Biochemist: The target is a bacterial polymerase nucleotidyl transferase domain-containing protein.

Target sequence: MASDWKKILESKQVQLTEFCQHYRVLKMELFGSATGDNFDEEKSDLDFLVQFTPMSPVEYANCFFGLREALNKLFNRSIDLVEINSIRNPYFLQSIEKSRVILYAA

Starting minibinder: MKERRLMLGVAFWLEQLFGNNPKGQEFVKVLKKAAKNPKEAKKAIKQVEKLAKELGIEEYVDEIKDLLKKLAQ

The predicted pose of the binder on its target:
Amino acid sequence: MASDWKKILESKQVQLTEFCQHYRVLKMELFGSATGDNFDEEKSDLDFLVQFTPMSPVEYANCFFGLREALNKLFNRSIDLVEINSIRNPYFLQSIEKSRVILYAA
Amino acid sequence: MKERRLMLGVAFWLEQLFGNNPKGQEFVKVLKKAAKNPKEAKKAIKQVEKLAKELGIEEYVDEIKDLLKKLAQ
């Protein structure tokens, strides 16, 4: 259940850390169904919230899409990657606040 | 083509930040066309400074122009 994903995340922590360092991540969090009891291990997307170091649009394009691809391969499933500064809906931020779980912090 | 992928990424970046702004939507469309067509990339070089100014992001004009110049070749 929720502990099953904790074991999966722990088993991949070294690779996750390497990706975050490579793609210049300041903070990465898991949110959504993977943090709760309703996660479908076969079909559910993994929802990541990410904050990058300050960077240009071209650097952003490289890091964002590179990280999403790396996470997709690491976890073998669809990835929903959301950059914190792109969120414009304050109700969205409130809705995920209690489900956010820190995976990486630089 | 690496430059096309990067330009589509820049367009995605604009869409994330300015997608609800009509001027942002315009800039996104210009860059998406430029990513696919060298003639459109050449036209976009002439537009980028105005489009960036309308959104307050003039600091990125040179970087976007450089990528457009590579696409226009």
């Amino acid at each position: 259940m929720a502990s099953d994903w904790k074991k999966i995340l722990e088993s991949k922590q070294v690779q996750l850390t390497e990706f975050c360092q490579h793609y210049r991540v300041l903070k990465m969090e898991l949110f959504g169904s993977a943090t709760g009891d309703n996660f479908d291990e076969e079909k559910s997307d993994l929802d990541f919230l990410v904050q990058f170091t300050p960077m240009s649009p071209v650097e952003y394009a490289n890091c964002f899409f590179g990280l999403r691809e790396a996470l997709n391969k690491l976890f073998n499933r669809s990835i929903d990657l959301v950059e914190i500064n792109s969120i414009r809906n304050p109700y969205f931020l409130q809705s995920i606040e209690k489900s956010r779980v820190i995976l990486y912090a630089a | 083509m690496k430059e096309r992928r990067l330009m589509l990424g820049v367009a995605f970046w604009l869409e994330q930040l300015f997608g609800n702004n009509p001027k942002g939507q315009e800039f996104v469309k210009v860059l998406k066309k430029a990513a696919k067509n060298p003639k459109e990339a050449k036209k976009a070089i002439k537009q980028v400074e105005k489009l960036a100014k309308e959104l307050g992001i003039e600091e990125y004009v040179d970087e976007i122009k450089d990528l457009l110049k590579k696409l226009a070749q």

Structural biologist: All structures and binding effects here come from modelling and scoring interfaces, not from measurement.

Biochemist: What does Gly19Tyr do in the binder?

Structural biologist: Gly19 sits in a loop, grazing the target's Arg88. Predicted binding is unchanged. The tyrosine lies against Arg88, but this peripheral contact seems to add little, and the baseline stays.

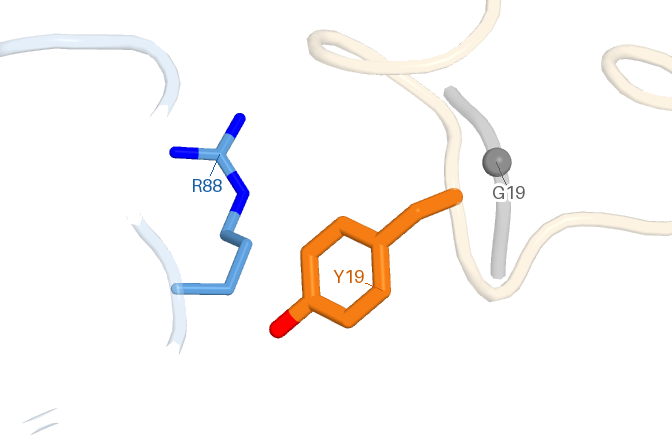
Gly19Tyr beside the target's Arg88, with the old residue gray, the new one orange and target residues blue. Here and below, any dashes link polar atoms that lie close in one sampled model; the text counts only contacts that most of the models share.

Biochemist: And Leu17Ile with Phe18Tyr?

Structural biologist: Both lie at the end of helix 1, where Leu17 has a backbone hydrogen bond with the target's Arg88 and Phe18 only brushes it. The variant ranks about level and is not kept. Both contacts persist, as might be expected of conservative mutations.

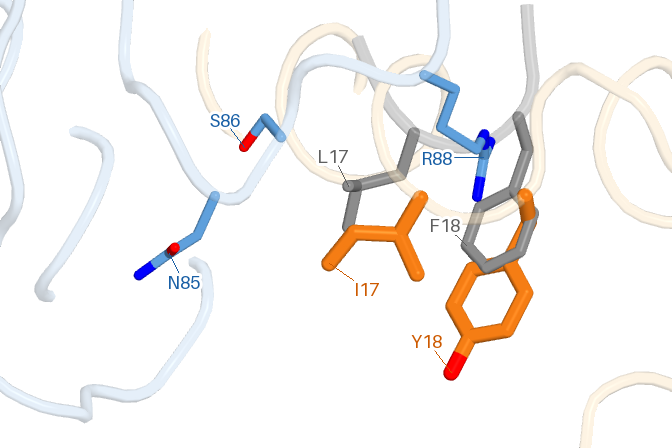
Leu17Ile and Phe18Tyr with the target's Asn85, Ser86 and Arg88.

Biochemist: What about Leu17Asn?

Structural biologist: This puts a polar side chain on the residue with that backbone bond. The predicted effect is positive, making this the baseline. The bond remains, and the binder's Gln16 gains a hydrogen bond to the target's Ser86. Asparagine may suit this polar edge better than leucine or isoleucine.

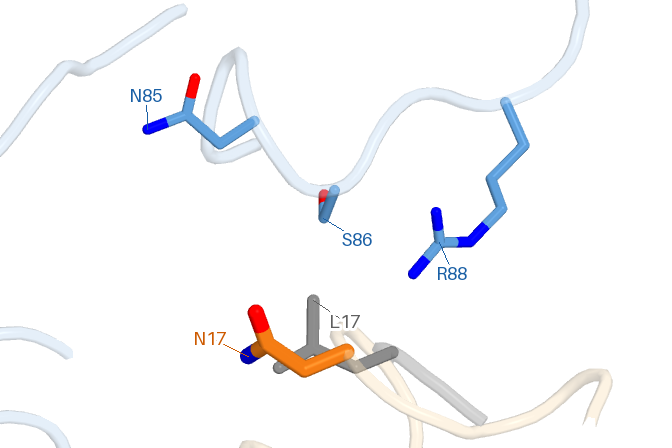
Leu17Asn with the target's Asn85, Ser86 and Arg88.

Biochemist: How does Trp13Tyr with Glu63Tyr fare?

Structural biologist: Trp13, in helix 1, rests on the target's Pro57 and Tyr60. Glu63, in helix 4, hydrogen bonds to the target's Ser56 and the backbone of Val58, also touching that valine. The variant is far less likely to bind, by the model, and is dropped. No reliable bound structure emerges. Shrinking the ring or losing the carboxylate could each be responsible.

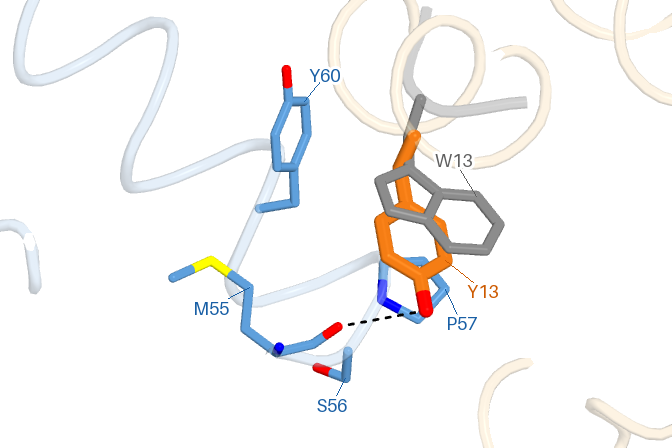
Trp13Tyr with the target's Met55, Ser56, Pro57 and Tyr60.

Biochemist: And Phe18Leu?

Structural biologist: Phe18 has only its glancing contact with the target's Arg88. The score hardly moves, so the baseline holds. Leucine makes no lasting contact, while the target's Phe65 trades the binder's Phe12 for Arg5. The ring at 18 appears dispensable.

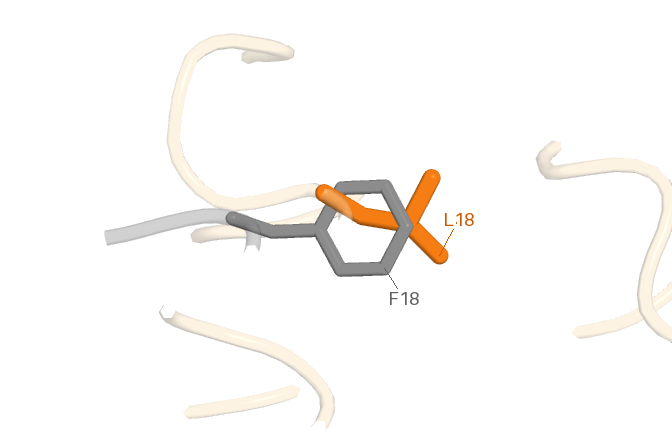
Phe18Leu, with no target residue near enough to be drawn.

Biochemist: What happens with Phe12Leu?

Structural biologist: Phe12, in helix 1, meets the target's Tyr60, Phe64 and Phe65. The variant is superior by the score and becomes the baseline. Leucine touches only Phe64, but the binder's Trp13 now contacts Ser56 and hydrogen bonds to the Met55 backbone, and Arg5 reaches Phe65. Gln16 loses its bond to Ser86. The smaller side chain may let the helix settle more snugly.

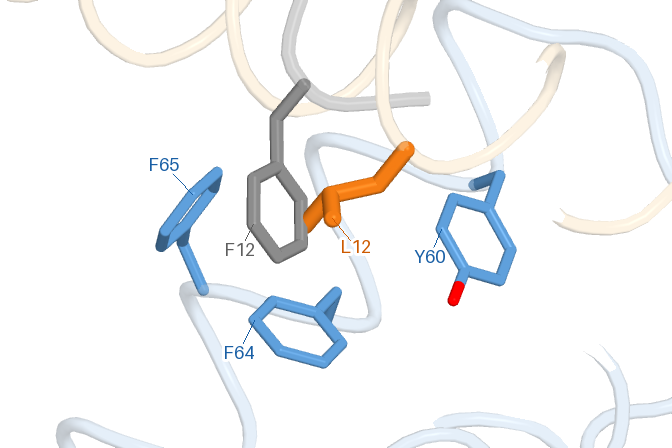
Phe12Leu with the target's Tyr60, Phe64 and Phe65.

Biochemist: And the binder mutations Trp13Arg and Tyr60His?

Structural biologist: Trp13 has that Met55 bond and covers the target's Ser56, Pro57 and Tyr60. The binder's own Tyr60, in helix 4, leans on Ser56 and Pro57. Predicted binding is sharply reduced, and both are discarded. Histidine keeps the tyrosine's contacts, and arginine forms a salt bridge with the target's Glu83, but the Met55 bond goes, as do contacts from the binder's Leu12, Gln16 and Glu63. Losing the indole is a plausible cause, though the pair cannot be separated.

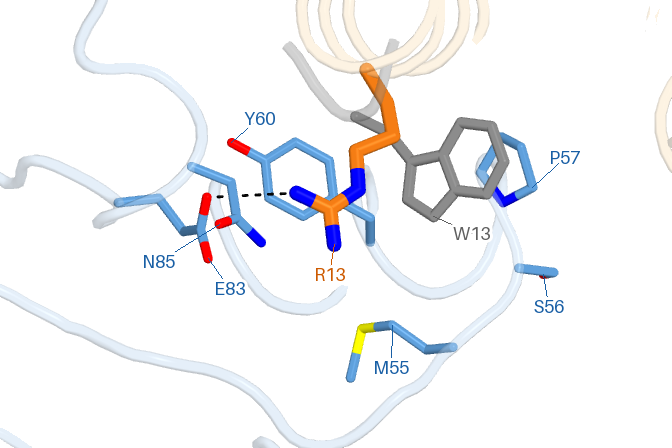
Trp13Arg with target residues including Met55, Pro57, Tyr60 and Glu83.

Biochemist: What does Glu15Phe do?

Structural biologist: Glu15, in helix 1, has no consistent target contact. The predicted effect is neutral, leaving the baseline in place. Phenylalanine lies against the target's Ser86 and Arg88, with a backbone hydrogen bond to the latter, and the binder's Leu12 reaches the target's Tyr60. These added contacts do not explain the flat result.

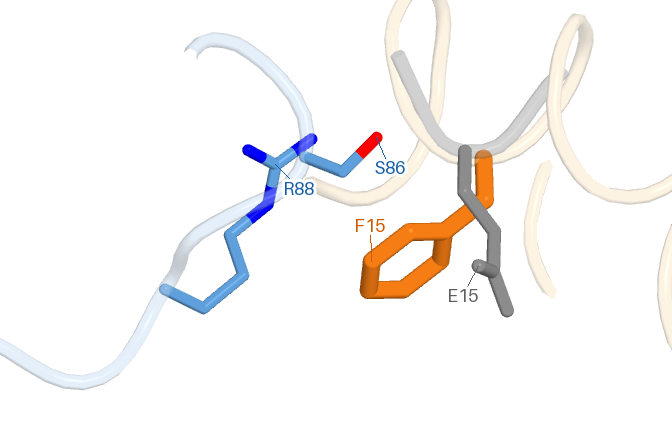
Glu15Phe with the target's Ser86 and Arg88.

Biochemist: How about Arg5Gln with Leu6Phe?

Structural biologist: Early in helix 1, Arg5 touches the target's Phe65 and forms a salt bridge with Glu69, though it lies near the like-charged Arg68. Leu6 contacts the target's Ala61 and Asn62. This variant ranks lower and is set aside. The packing survives, but the salt bridge disappears, as does the binder's Glu63 bond to Ser56. Either the lost charge pair or extra bulk at 6 might account for it.

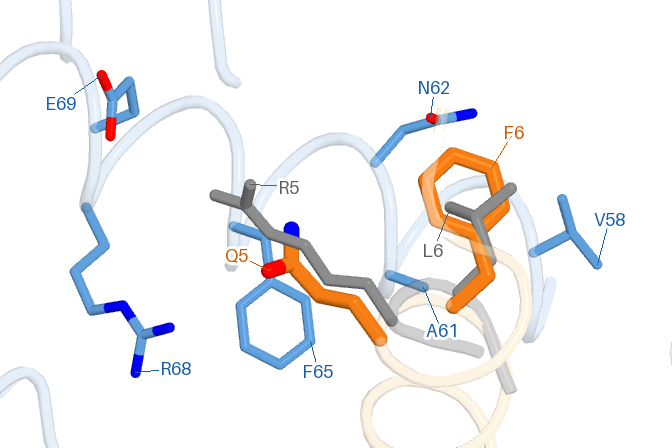
Arg5Gln and Leu6Phe with target residues including Ala61, Asn62, Phe65 and Glu69.

Biochemist: And Glu15Phe together with Gln16Val?

Structural biologist: In the baseline, Glu15 lacks a regular partner, and Gln16, beside it in helix 1, rests on the target's Glu83. Predicted binding is greatly improved, and both mutations enter the baseline. Phe15 and Leu12 make the contacts seen with Glu15Phe alone, while valine nestles against Glu83, Asn85 and Ser86. Since Glu15Phe alone is neutral, valine appears decisive, though it may need Phe15. Its compact, branched shape probably fits better than flexible glutamine.

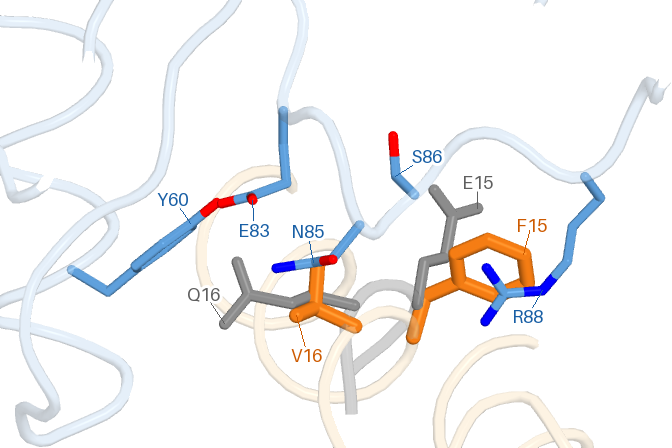
Glu15Phe and Gln16Val with the target's Tyr60, Glu83, Asn85, Ser86 and Arg88.

Biochemist: What about Trp13Leu by itself?

Structural biologist: Trp13 still bonds to the target's Met55 backbone and covers Ser56, Pro57 and Tyr60. The variant is far inferior by the score, so tryptophan stays. Leucine retains Pro57 and Tyr60 but loses the other two. It lacks the indole's breadth and its NH donor, which suggests that hydrophobicity alone is insufficient here.

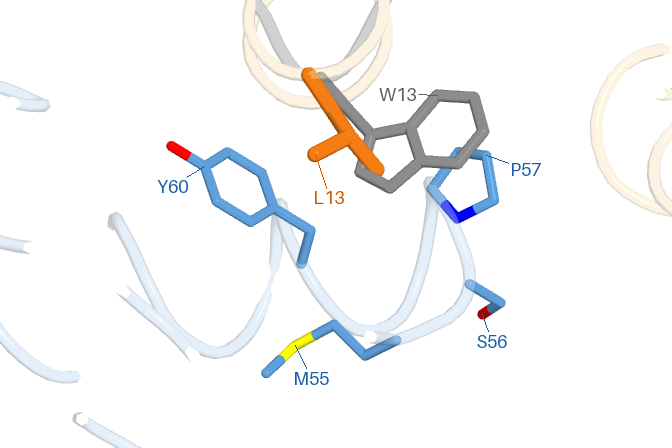
Trp13Leu with the target's Met55, Ser56, Pro57 and Tyr60.

Biochemist: And Arg5Met with Asn20Asp?

Structural biologist: In this baseline, Arg5 touches the target's Phe65 near Arg68, without the Glu69 salt bridge. Asn20, in a loop, skims the target's Arg88. Predicted binding stays about the same, and neither is adopted. Methionine keeps Phe65 and removes the like-charge pairing, while aspartate forms a salt bridge with Arg88. Neither charge change seems to matter much, unless they offset each other.

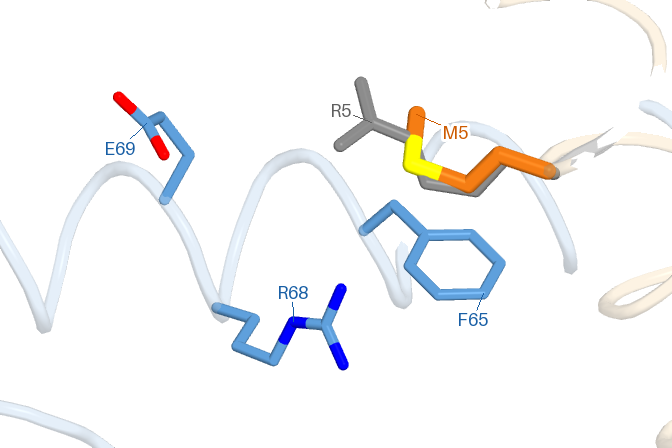
Arg5Met with the target's Phe65, Arg68 and Glu69.

Biochemist: What does Val10Tyr do?

Structural biologist: Val10, in helix 1, sits against the target's Pro57 and Val58. The predicted effect is strongly negative, and valine is retained. Tyrosine also reaches Ala61, but the binder's Glu63 loses both hydrogen bonds and Leu6 loses the target's Asn62. The large ring probably wedges the surfaces apart.

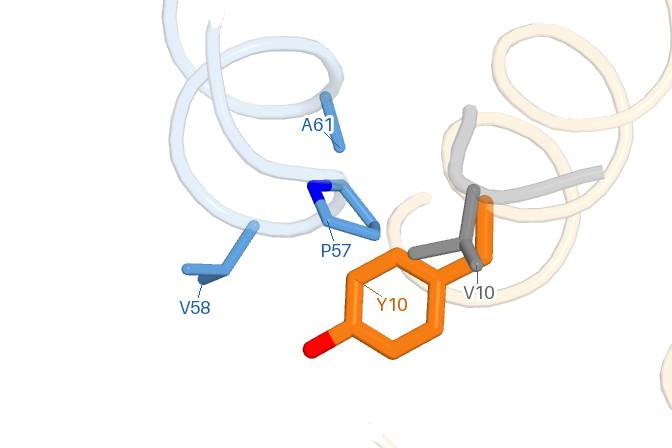
Val10Tyr with the target's Pro57, Val58 and Ala61.

Biochemist: How does Glu3Pro with Arg5Met compare?

Structural biologist: Glu3, near the start of helix 1, has no stable target contact, and Arg5 lies on the target's Phe65 near Arg68. The ranking is essentially unchanged, as is the baseline. Proline also stays clear of the target, and methionine again keeps Phe65. Proline is often tolerated in a helix's first turn, which may apply here.

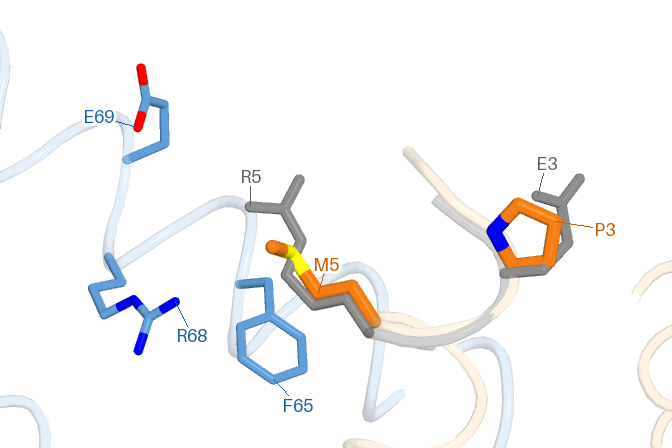
Glu3Pro and Arg5Met with the target's Phe65, Arg68 and Glu69.

Biochemist: And Asn20Asp alone?

Structural biologist: Asn20 makes only marginal contact with the target's Arg88. By the model, the variant is about as likely to bind as the baseline, which stands. The salt bridge forms again, but a charge pair on a loop may gain little in competition with water.

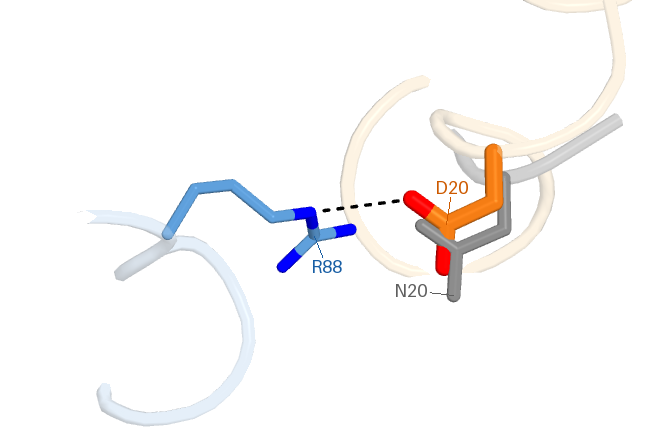
Asn20Asp with the target's Arg88.

Biochemist: What happens with Val16Phe?

Structural biologist: Val16 fits against the target's Glu83, Asn85 and Ser86. The variant ranks much lower and is not carried forward. Phenylalanine keeps Glu83 and Ser86 and reaches the target's Tyr60, but loses Asn85. With valine ahead of both glutamine and phenylalanine, this spot seems to favor a small, nonpolar shape.

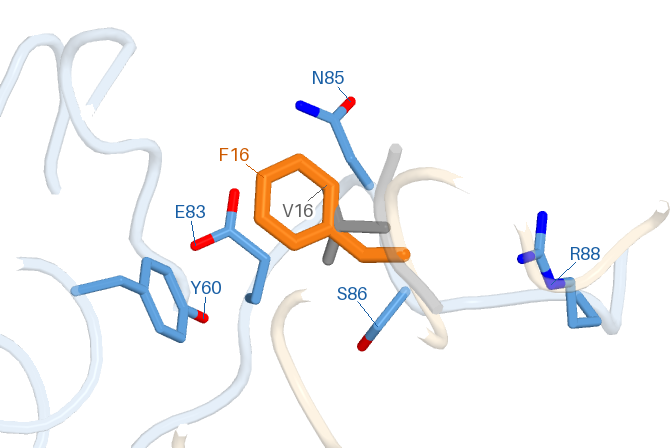
Val16Phe with the target's Tyr60, Glu83, Asn85, Ser86 and Arg88.

Biochemist: Which design is best overall?

Structural biologist: The one carrying Phe12Leu, Glu15Phe, Gln16Val and Leu17Asn. It ranks far above the start, with a confidently predicted interface.

Its sequence: MKERRLMLGVALWLFVNFGNNPKGQEFVKVLKKAAKNPKEAKKAIKQVEKLAKELGIEEYVDEIKDLLKKLAQ

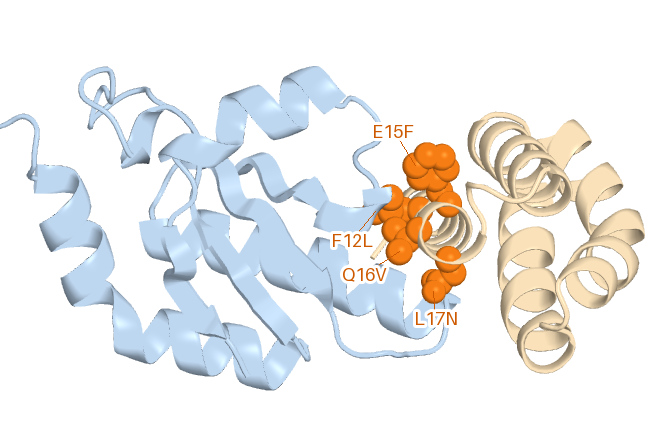
The final complex, with the target pale blue, the binder pale orange and side chains that differ from the start as orange spheres.

Biochemist: So what does this target want from a binder?

Structural biologist: The predictions favor a closely fitting helix 1. Tryptophan at 13 covers the target's Ser56, Pro57 and Tyr60 and bonds to the Met55 backbone. Around it, they favor valine at 10 against Pro57 and Val58, leucine at 12 against Phe64, and valine at 16 against Glu83, Asn85 and Ser86, accompanied by Phe15 and polar Asn17.

The binder's Leu6, Tyr60 and Glu63 also contact the target, with Glu63 hydrogen bonding to Ser56 and Val58. They look worth keeping, although each is changed only in a pair. Position 5 appears to accept arginine or methionine against Phe65.

The predictions argue against replacing Trp13 or putting aromatic rings at 10, 12 or 16, and they give little reward for extra contacts with the target's Arg88 alone.